The target is a nuclear transport factor 2 family protein from Actinomycetes.

Target sequence: MTSQITDRMTTLIDESDIIRLLTRYAWCVDDKRWDDWAACFTDDTVITMPFASRSGREGLADWGRTALEPFDSTHHMSTNFEIVIDGDQAAARSKFQAVHVHVAARTDQHFIESGTYRWEFARTPDGTWLISSCTISVSWTAGKDETGLAGG

Starting nanobody (VHH), numbered sequentially along the chain: QVQLAESGGGLVQAGGSLRLSCAASGRTDDITSMGWFRQAPGKERDFVAGIYVLSGTTYYADSVKGRFTITRDNYKNTLYLQMDSLKPEDTAVYYCKGLRDEPNGFFIDEVWGQGTLVTVSS

Folding the sequences together gives this model.
Amino acid sequence: MTSQITDRMTTLIDESDIIRLLTRYAWCVDDKRWDDWAACFTDDTVITMPFASRSGREGLADWGRTALEPFDSTHHMSTNFEIVIDGDQAAARSKFQAVHVHVAARTDQHFIESGTYRWEFARTPDGTWLISSCTISVSWTAGKDETGLAGG
Amino acid sequence: QVQLAESGGGLVQAGGSLRLSCAASGRTDDITSMGWFRQAPGKERDFVAGIYVLSGTTYYADSVKGRFTITRDNYKNTLYLQMDSLKPEDTAVYYCKGLRDEPNGFFIDEVWGQGTLVTVSS
Repeated sequence: MTSQITDRMTTLIDESDIIRLLTRYAWCVDDKRWDDWAACFTDDTVITMPFASRSGREGLADWGRTALEPFDSTHHMSTNFEIVIDGDQAAARSKFQAVHVHVAARTDQHFIESGTYRWEFARTPDGTWLISSCTISVSWTAGKDETGLAGG
Repeated sequence: QVQLAESGGGLVQAGGSLRLSCAASGRTDDITSMGWFRQAPGKERDFVAGIYVLSGTTYYADSVKGRFTITRDNYKNTLYLQMDSLKPEDTAVYYCKGLRDEPNGFFIDEVWGQGTLVTVSS
């Protein structure tokens, strides 16, 4: 097998693993599996929102639970992944839409955010990818955020 | 290539008003949100108010709701903070922040101004 083919296969595996990691992120949030969600991140991860930022994995599960607990449910969708891999580090961007359901019976009262995620990743010594940075850029919203989620 | 410059700070009596401005210059097309933050002596920098550029949606810290108003002139690329009913606890250095989401980059940049001092005397 030529070195070009081996390089392409390694890149494909890494991209697939990163997409699976980001898919797990979204499922964990929507399933309210906060410990599993926090485990997607490195110890020194940074999460940057439009009007707040947070460092470190310690306390992250409780932070996510508190932020999203007031909603009956959420639906996080990410698409249009672009991934760049550089050895044991990687970066990605994706489009997202996140639907936050205040009351399930009142579909006209959902709060929707749409925008771009920008991600950074680090490979752990055992070869697993984790999120080292997540930056959320909101392009537009619909509905009312009764919780003040963006203000932190 | 984006610079933010705040102005409009100063000394004001409690109950008074001030209007802060933040002029954005350089490559401003990719700014997706802007906000005001403040830092009192010995404290961390706290969120005050923010605005999403495209939708115009605004957010406020609970401590300033009903007293402060954030606006943006998209044509002039200038962010404003109208501060009414000022209290001594509003005394701080106020910073303008912009979040840039470049179309051809993988990273989002935070851009900060140099700050403007607001002092509210009792």

All structures and binding outcomes described here are computed predictions, and none has been measured.

Trial 1 makes the mutation G50->I in the binder's CDR2, and the result is a predicted loss. In the starting design, G50 only grazes F51, a loop residue of the target. With isoleucine there is no reliable model of the complex, so the new contacts cannot be read. A plausible inference is that a branched side chain crowds the space that glycine leaves for the target's ring. The starting design remains the template, the best design so far and the one on which the next mutation is made.

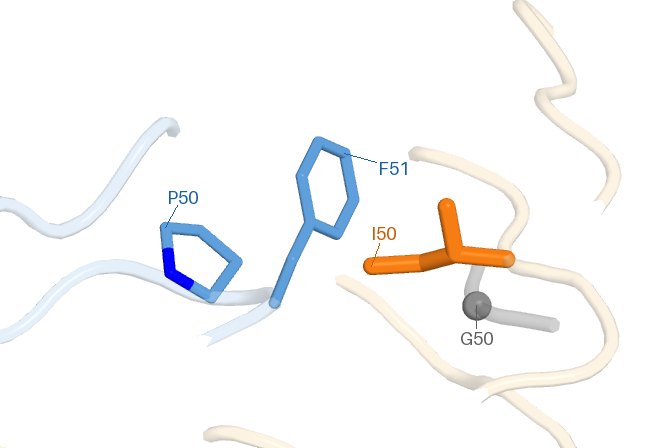
G50->I is shown beside target P50 and F51, with the old residue in gray, the new side chain in orange and the target's residues in blue. Here and below, any dashes link polar atoms that lie close in one sampled model; the text goes by what most predictions agree on, which may be fewer bonds.

Trial 2, F106->V in CDR3, is predicted to weaken binding. The template's phenylalanine lies across E82, V84, A91 and A92 on the target's strands, whereas the valine variant cannot be placed on the target with confidence. Valine is still hydrophobic, but it is probably too short to cover the surface that the ring spans. The template keeps F106.

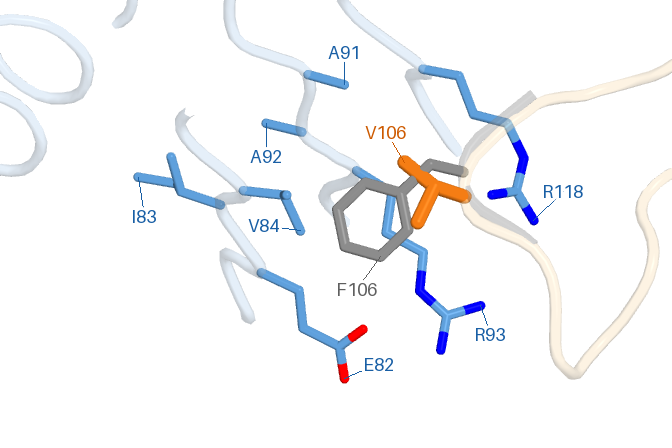
F106->V is shown with target residues including E82, V84, A91 and A92.

In trial 3, T57->D in CDR2 leaves predicted binding about the same. Threonine forms a hydrogen bond with target T141, and aspartate does too. Either polar side chain appears able to serve this partner, and the added negative charge brings no evident benefit. The mutation is not carried forward.

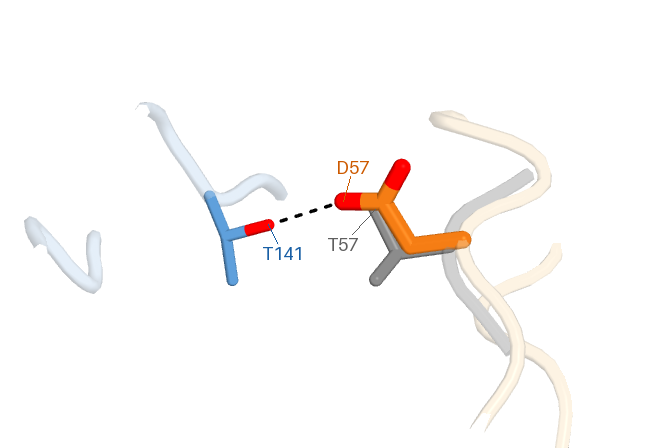
T57->D is shown next to target T141.

Trial 4 tests Y52->M in CDR2, and the predicted effect is neutral. Tyrosine rests against target P50, F51, V138 and T141, bridging a loop and a strand, and methionine keeps these contacts except for T141. Elsewhere, binder T32 and D101 lose their hydrogen bonds to target S137, and the backbone of binder E102 loses its bond to target R118. The contacts do not explain why these losses cost so little, but the aromatic ring appears dispensable. The template is unchanged.

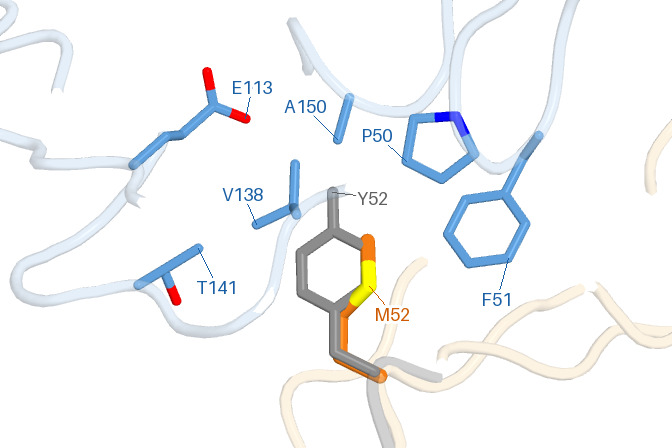
Y52->M is shown among target residues including P50, F51, V138 and T141.

Trial 5 introduces F106->I in CDR3, with a negative predicted effect. Phenylalanine's packing against target E82, V84, A91 and A92 gives way to a complex too uncertain to interpret. Isoleucine is larger than valine and also falls short, which suggests that hydrophobicity alone is insufficient here. The patch may favor a broad, flat ring, or the binder's loop may poorly accommodate a side chain that branches next to the backbone, as both of these do. F106 stays.

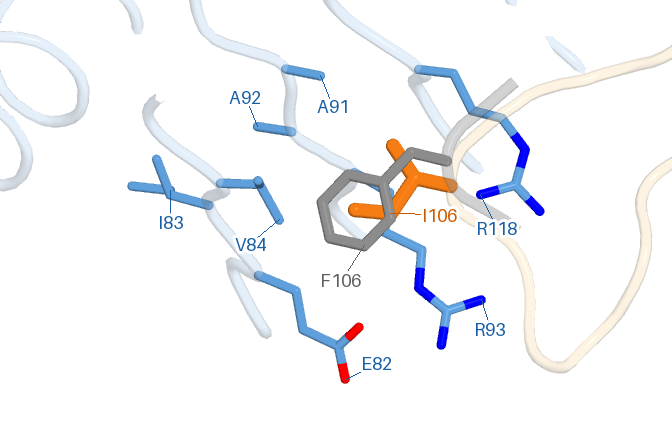
F106->I is shown against target E82, V84, A91, A92 and their neighbors.

Trial 6, F107->Y in CDR3, gives no appreciable predicted change. Both rings lie against target E120. Tyrosine's hydroxyl could in principle donate a hydrogen bond to a glutamate, but no such bond appears in the model, so the new residue seems to do the same job as the old one. The template retains F107.

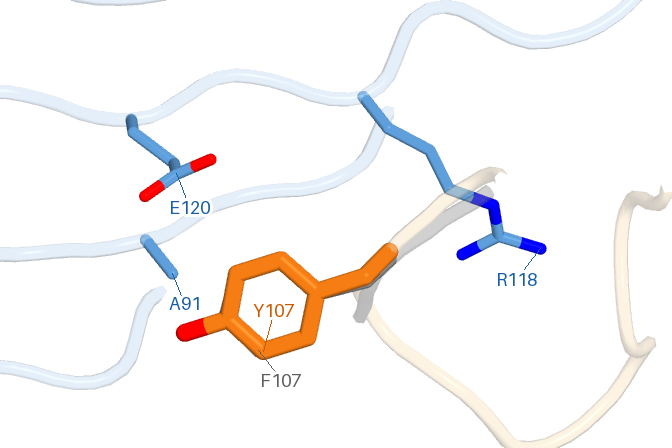
F107->Y is shown with target A91, R118 and E120.

With F107->I in trial 7, predicted binding again holds level. Isoleucine gives up the ring's contact with target E120 and only brushes target R118, while the backbone of binder P103 loses its hydrogen bond to target R93. Since position 107 accepts both tyrosine and isoleucine, it probably contributes less than position 106, where the same change to isoleucine is a predicted loss. The mutation is set aside.

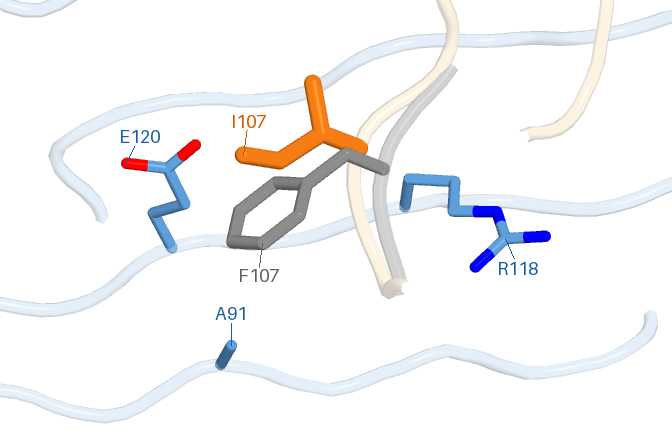
F107->I is shown near target A91, R118 and E120.

Trial 8 makes D101->L in CDR3 and is predicted to weaken binding. The template's aspartate forms a salt bridge with target R118 and sits against target S137, to which it also hydrogen-bonds. Leucine has a broadly similar branched shape but no charge or side-chain hydrogen-bonding ability, and the variant yields no dependable binding arrangement. The likely cost is that the target's arginine and serine are deprived of a polar partner. D101 is retained.

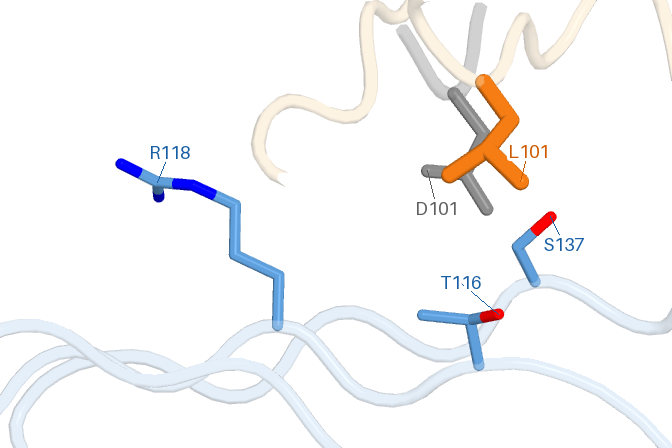
D101->L is shown with target T116, R118 and S137.

In trial 9, D101->F also brings a predicted loss. Phenylalanine cannot reproduce the salt bridge to target R118 or the hydrogen bond to target S137, and the binder's placement again becomes uncertain. An aromatic ring can stack against arginine, but nothing indicates such compensation here. Taken together, the leucine and phenylalanine results suggest that this site prefers a small, charged partner to a nonpolar one. The template stays as it is.

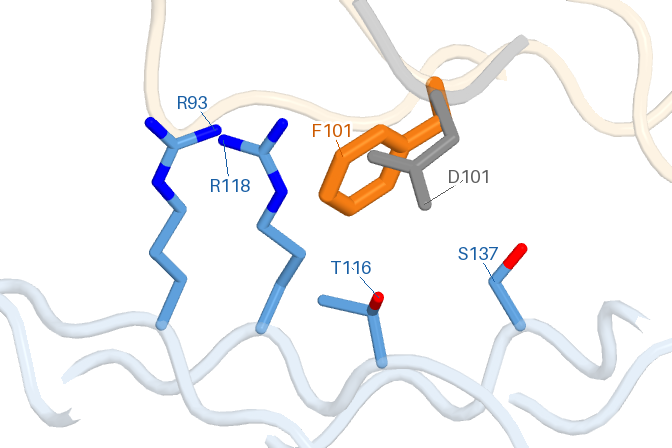
D101->F is shown alongside target R93, T116, R118 and S137.

Trial 10 tests L99->M in CDR3, and the predicted effect is positive. Leucine contacts target P50, and methionine keeps that contact while also reaching target S137. Its longer, unbranched and more flexible side chain seems to fit between the loop that carries P50 and the strand that carries S137, adding packing beside a residue that the binder already engages through hydrogen bonds. The design with M99 becomes the template.

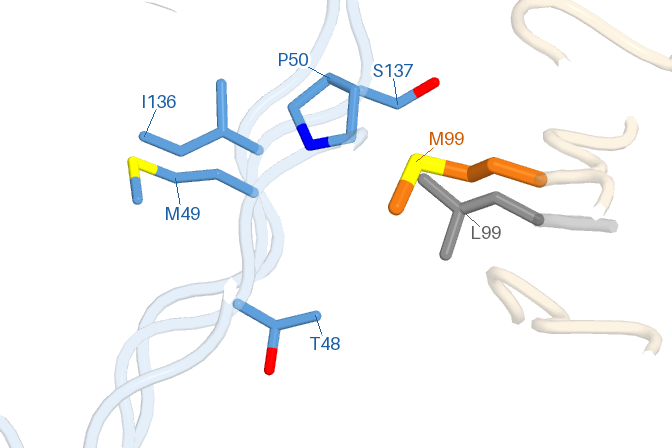
L99->M is shown with target T48, M49, P50, I136 and S137.

Trial 11, I108->V in CDR3, is predicted to bind about as well as the new template. Isoleucine touches target R118, T135 and S137. Valine, shorter by a carbon, still meets R118 and T135 but no longer reaches S137. That contact seems to matter little, perhaps because other binder residues also cover the serine. The template keeps I108.

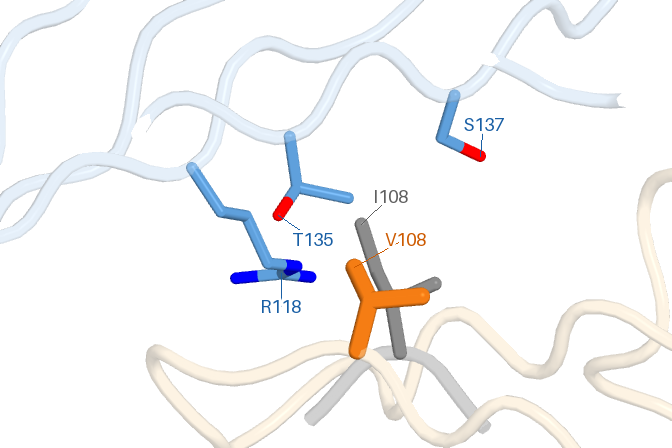
I108->V is shown beside target R118, T135 and S137.

Trial 12 introduces F106->Y in CDR3, with neither a predicted gain nor a predicted loss. In the model of the current template, F106 is marked by a backbone hydrogen bond to target R118 instead of the packing seen at the start, and tyrosine makes only glancing contact with that arginine. These contacts do not account for the level result. Still, tyrosine is tolerated where valine and isoleucine were not on the earlier template, which fits either a preference for a ring or an intolerance of branching near the backbone. F106 remains.

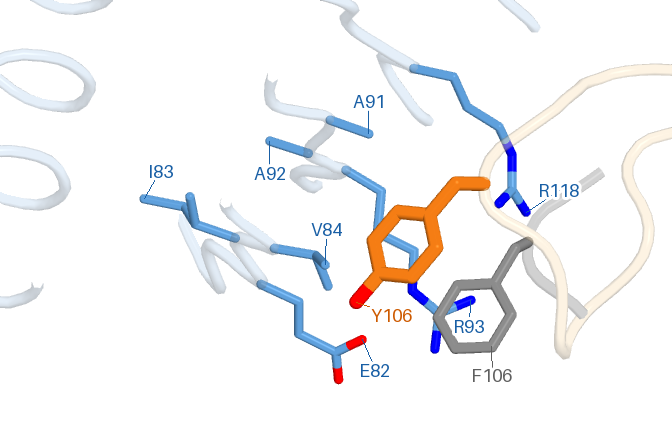
F106->Y is shown with target residues including E82, V84, A91, R93 and R118.

In trial 13, Y52->I in CDR2 produces a large predicted gain. Isoleucine retains tyrosine's contacts with target F51 and V138, gives up P50 and T141, and picks up W140. The surrounding interface shifts as well. Binder S55 gains a hydrogen bond to the backbone of target T141, and the backbone of binder F107 gains one to target R118. Meanwhile, binder F47 loses contact with target G151, and binder L54 with target S139.

Methionine at this position was neutral, although on the earlier template, so simply removing the ring is unlikely to be the whole explanation. The compact, branched shape of isoleucine may fit the hydrophobic surface better and let CDR2 settle against the strand around target W140 and T141. The template now carries I52 together with M99.

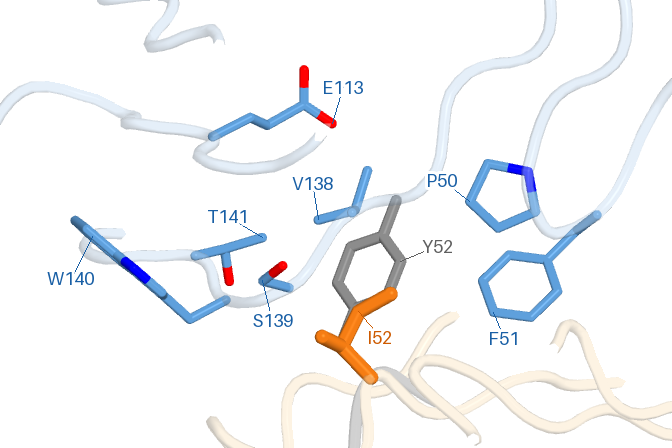
Y52->I is shown among target residues including P50, F51, V138, W140 and T141.

Trial 14 makes I51->L in the binder's CDR2, and predicted binding is essentially unchanged. Both isomers lie only at the fringe of target F51, so the swap offers little new surface. Binder I52 loses its contact with target W140, and binder D101 loses a hydrogen bond that it makes to target T116 in the template. Neither loss has an evident cost, which cautions against crediting the previous trial's predicted gain to the W140 contact alone. The mutation is not adopted.

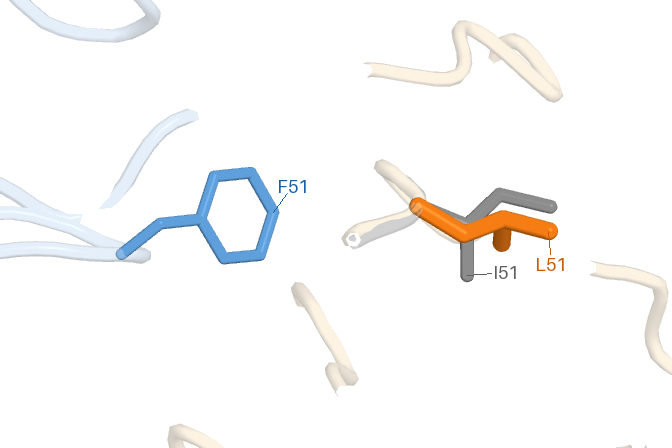
Binder I51->L is shown next to target F51.

For trial 15, Y59->W in CDR2, the predicted effect is neutral. The template's tyrosine leans on target F51 and L149. Tryptophan keeps both, extends to target F111, G148 and A150, and forms hydrogen bonds with target D145 and the backbone of L149. As in trial 14, binder I52 loses target W140 and binder D101 loses its bond to target T116. The contacts do not explain why the wider footprint brings no advantage, though loop residues such as most of these may be mobile and costly to hold in place. The template keeps Y59.

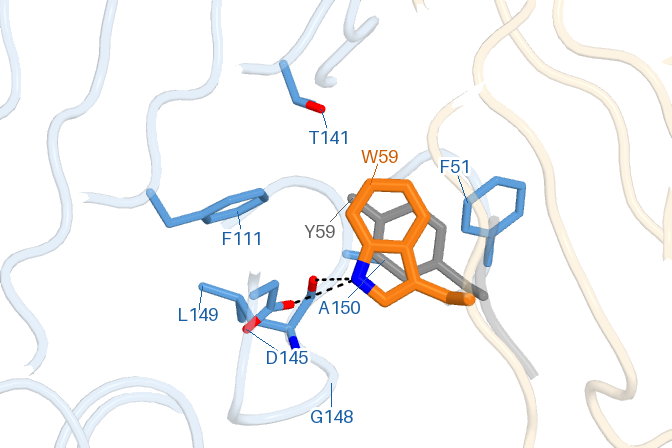
Y59->W is shown with target residues including F51, F111, D145, L149 and A150.

Trial 16, G105->S in CDR3, is predicted to strengthen binding. In the template, the glycine backbone hydrogen-bonds to target R93 and R118. Serine keeps only the bond to R118, and binder F107 loses its own backbone bond to that arginine, so added contacts are not the explanation. One possibility is that serine, which allows fewer backbone conformations than glycine, steadies the loop next to binder F106. S105 joins the template.

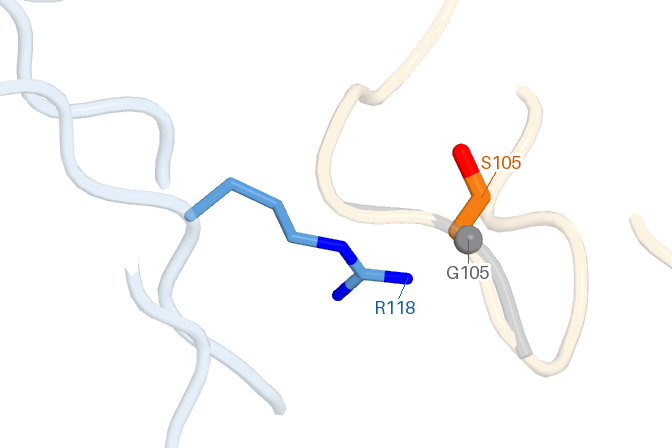
G105->S is shown beside target R118.

The best design overall combines Y52->I, L99->M and G105->S. It shows a large predicted gain over the starting nanobody, and its interface is modelled with confidence.

Final sequence: QVQLAESGGGLVQAGGSLRLSCAASGRTDDITSMGWFRQAPGKERDFVAGIIVLSGTTYYADSVKGRFTITRDNYKNTLYLQMDSLKPEDTAVYYCKGMRDEPNSFFIDEVWGQGTLVTVSS

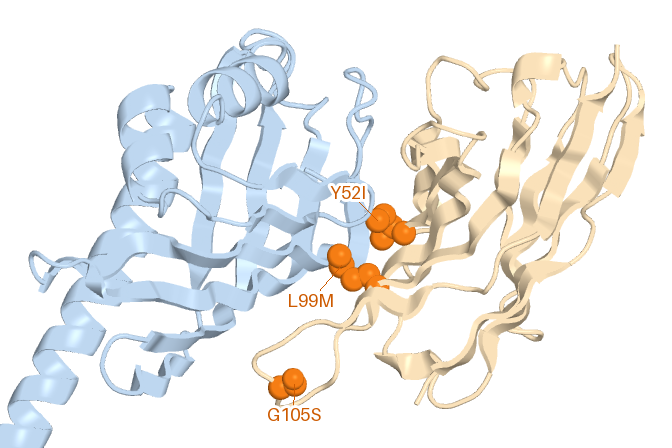
The whole final complex is shown with the target in pale blue, the binder in pale orange and the side chains that differ from the start as orange spheres.

The predictions favor a binder that surrounds the target's P50 and F51 loop with largely nonpolar side chains and continues onto the neighboring strands. In the final model, binder S33, F37, F47, I52 and Y59 gather around target F51, while binder K97 hydrogen-bonds to the backbone of target P50. Of the residues tried, isoleucine is favored at binder position 52, where it meets target F51, V138 and W140, and methionine at position 99, where it spans target P50 and S137. Binder L54 and S55 cover target W140, and S55 and T57 supply hydrogen bonds to target T141. The roles of binder S33, F37, F47, L54, S55 and K97 rest on modelled contacts alone, since none is mutated.

Around target T116, R118 and S137, the predictions favor polar complementarity, supplied by aspartate at binder position 101 and by backbone hydrogen bonds from CDR3 to the arginine. They prefer serine to glycine at binder position 105. At position 106 they favor an aromatic residue, with phenylalanine lying over target E82, V84, A91, A92 and R93 and tyrosine doing about as well. Binder positions 51, 57, 59, 107 and 108 tolerate the substitutions tried without a predicted gain, even where the footprint grows. The changes to avoid, by these predictions, are a bulky residue such as isoleucine at binder position 50, a hydrophobic replacement for D101, and valine or isoleucine in place of the ring at 106.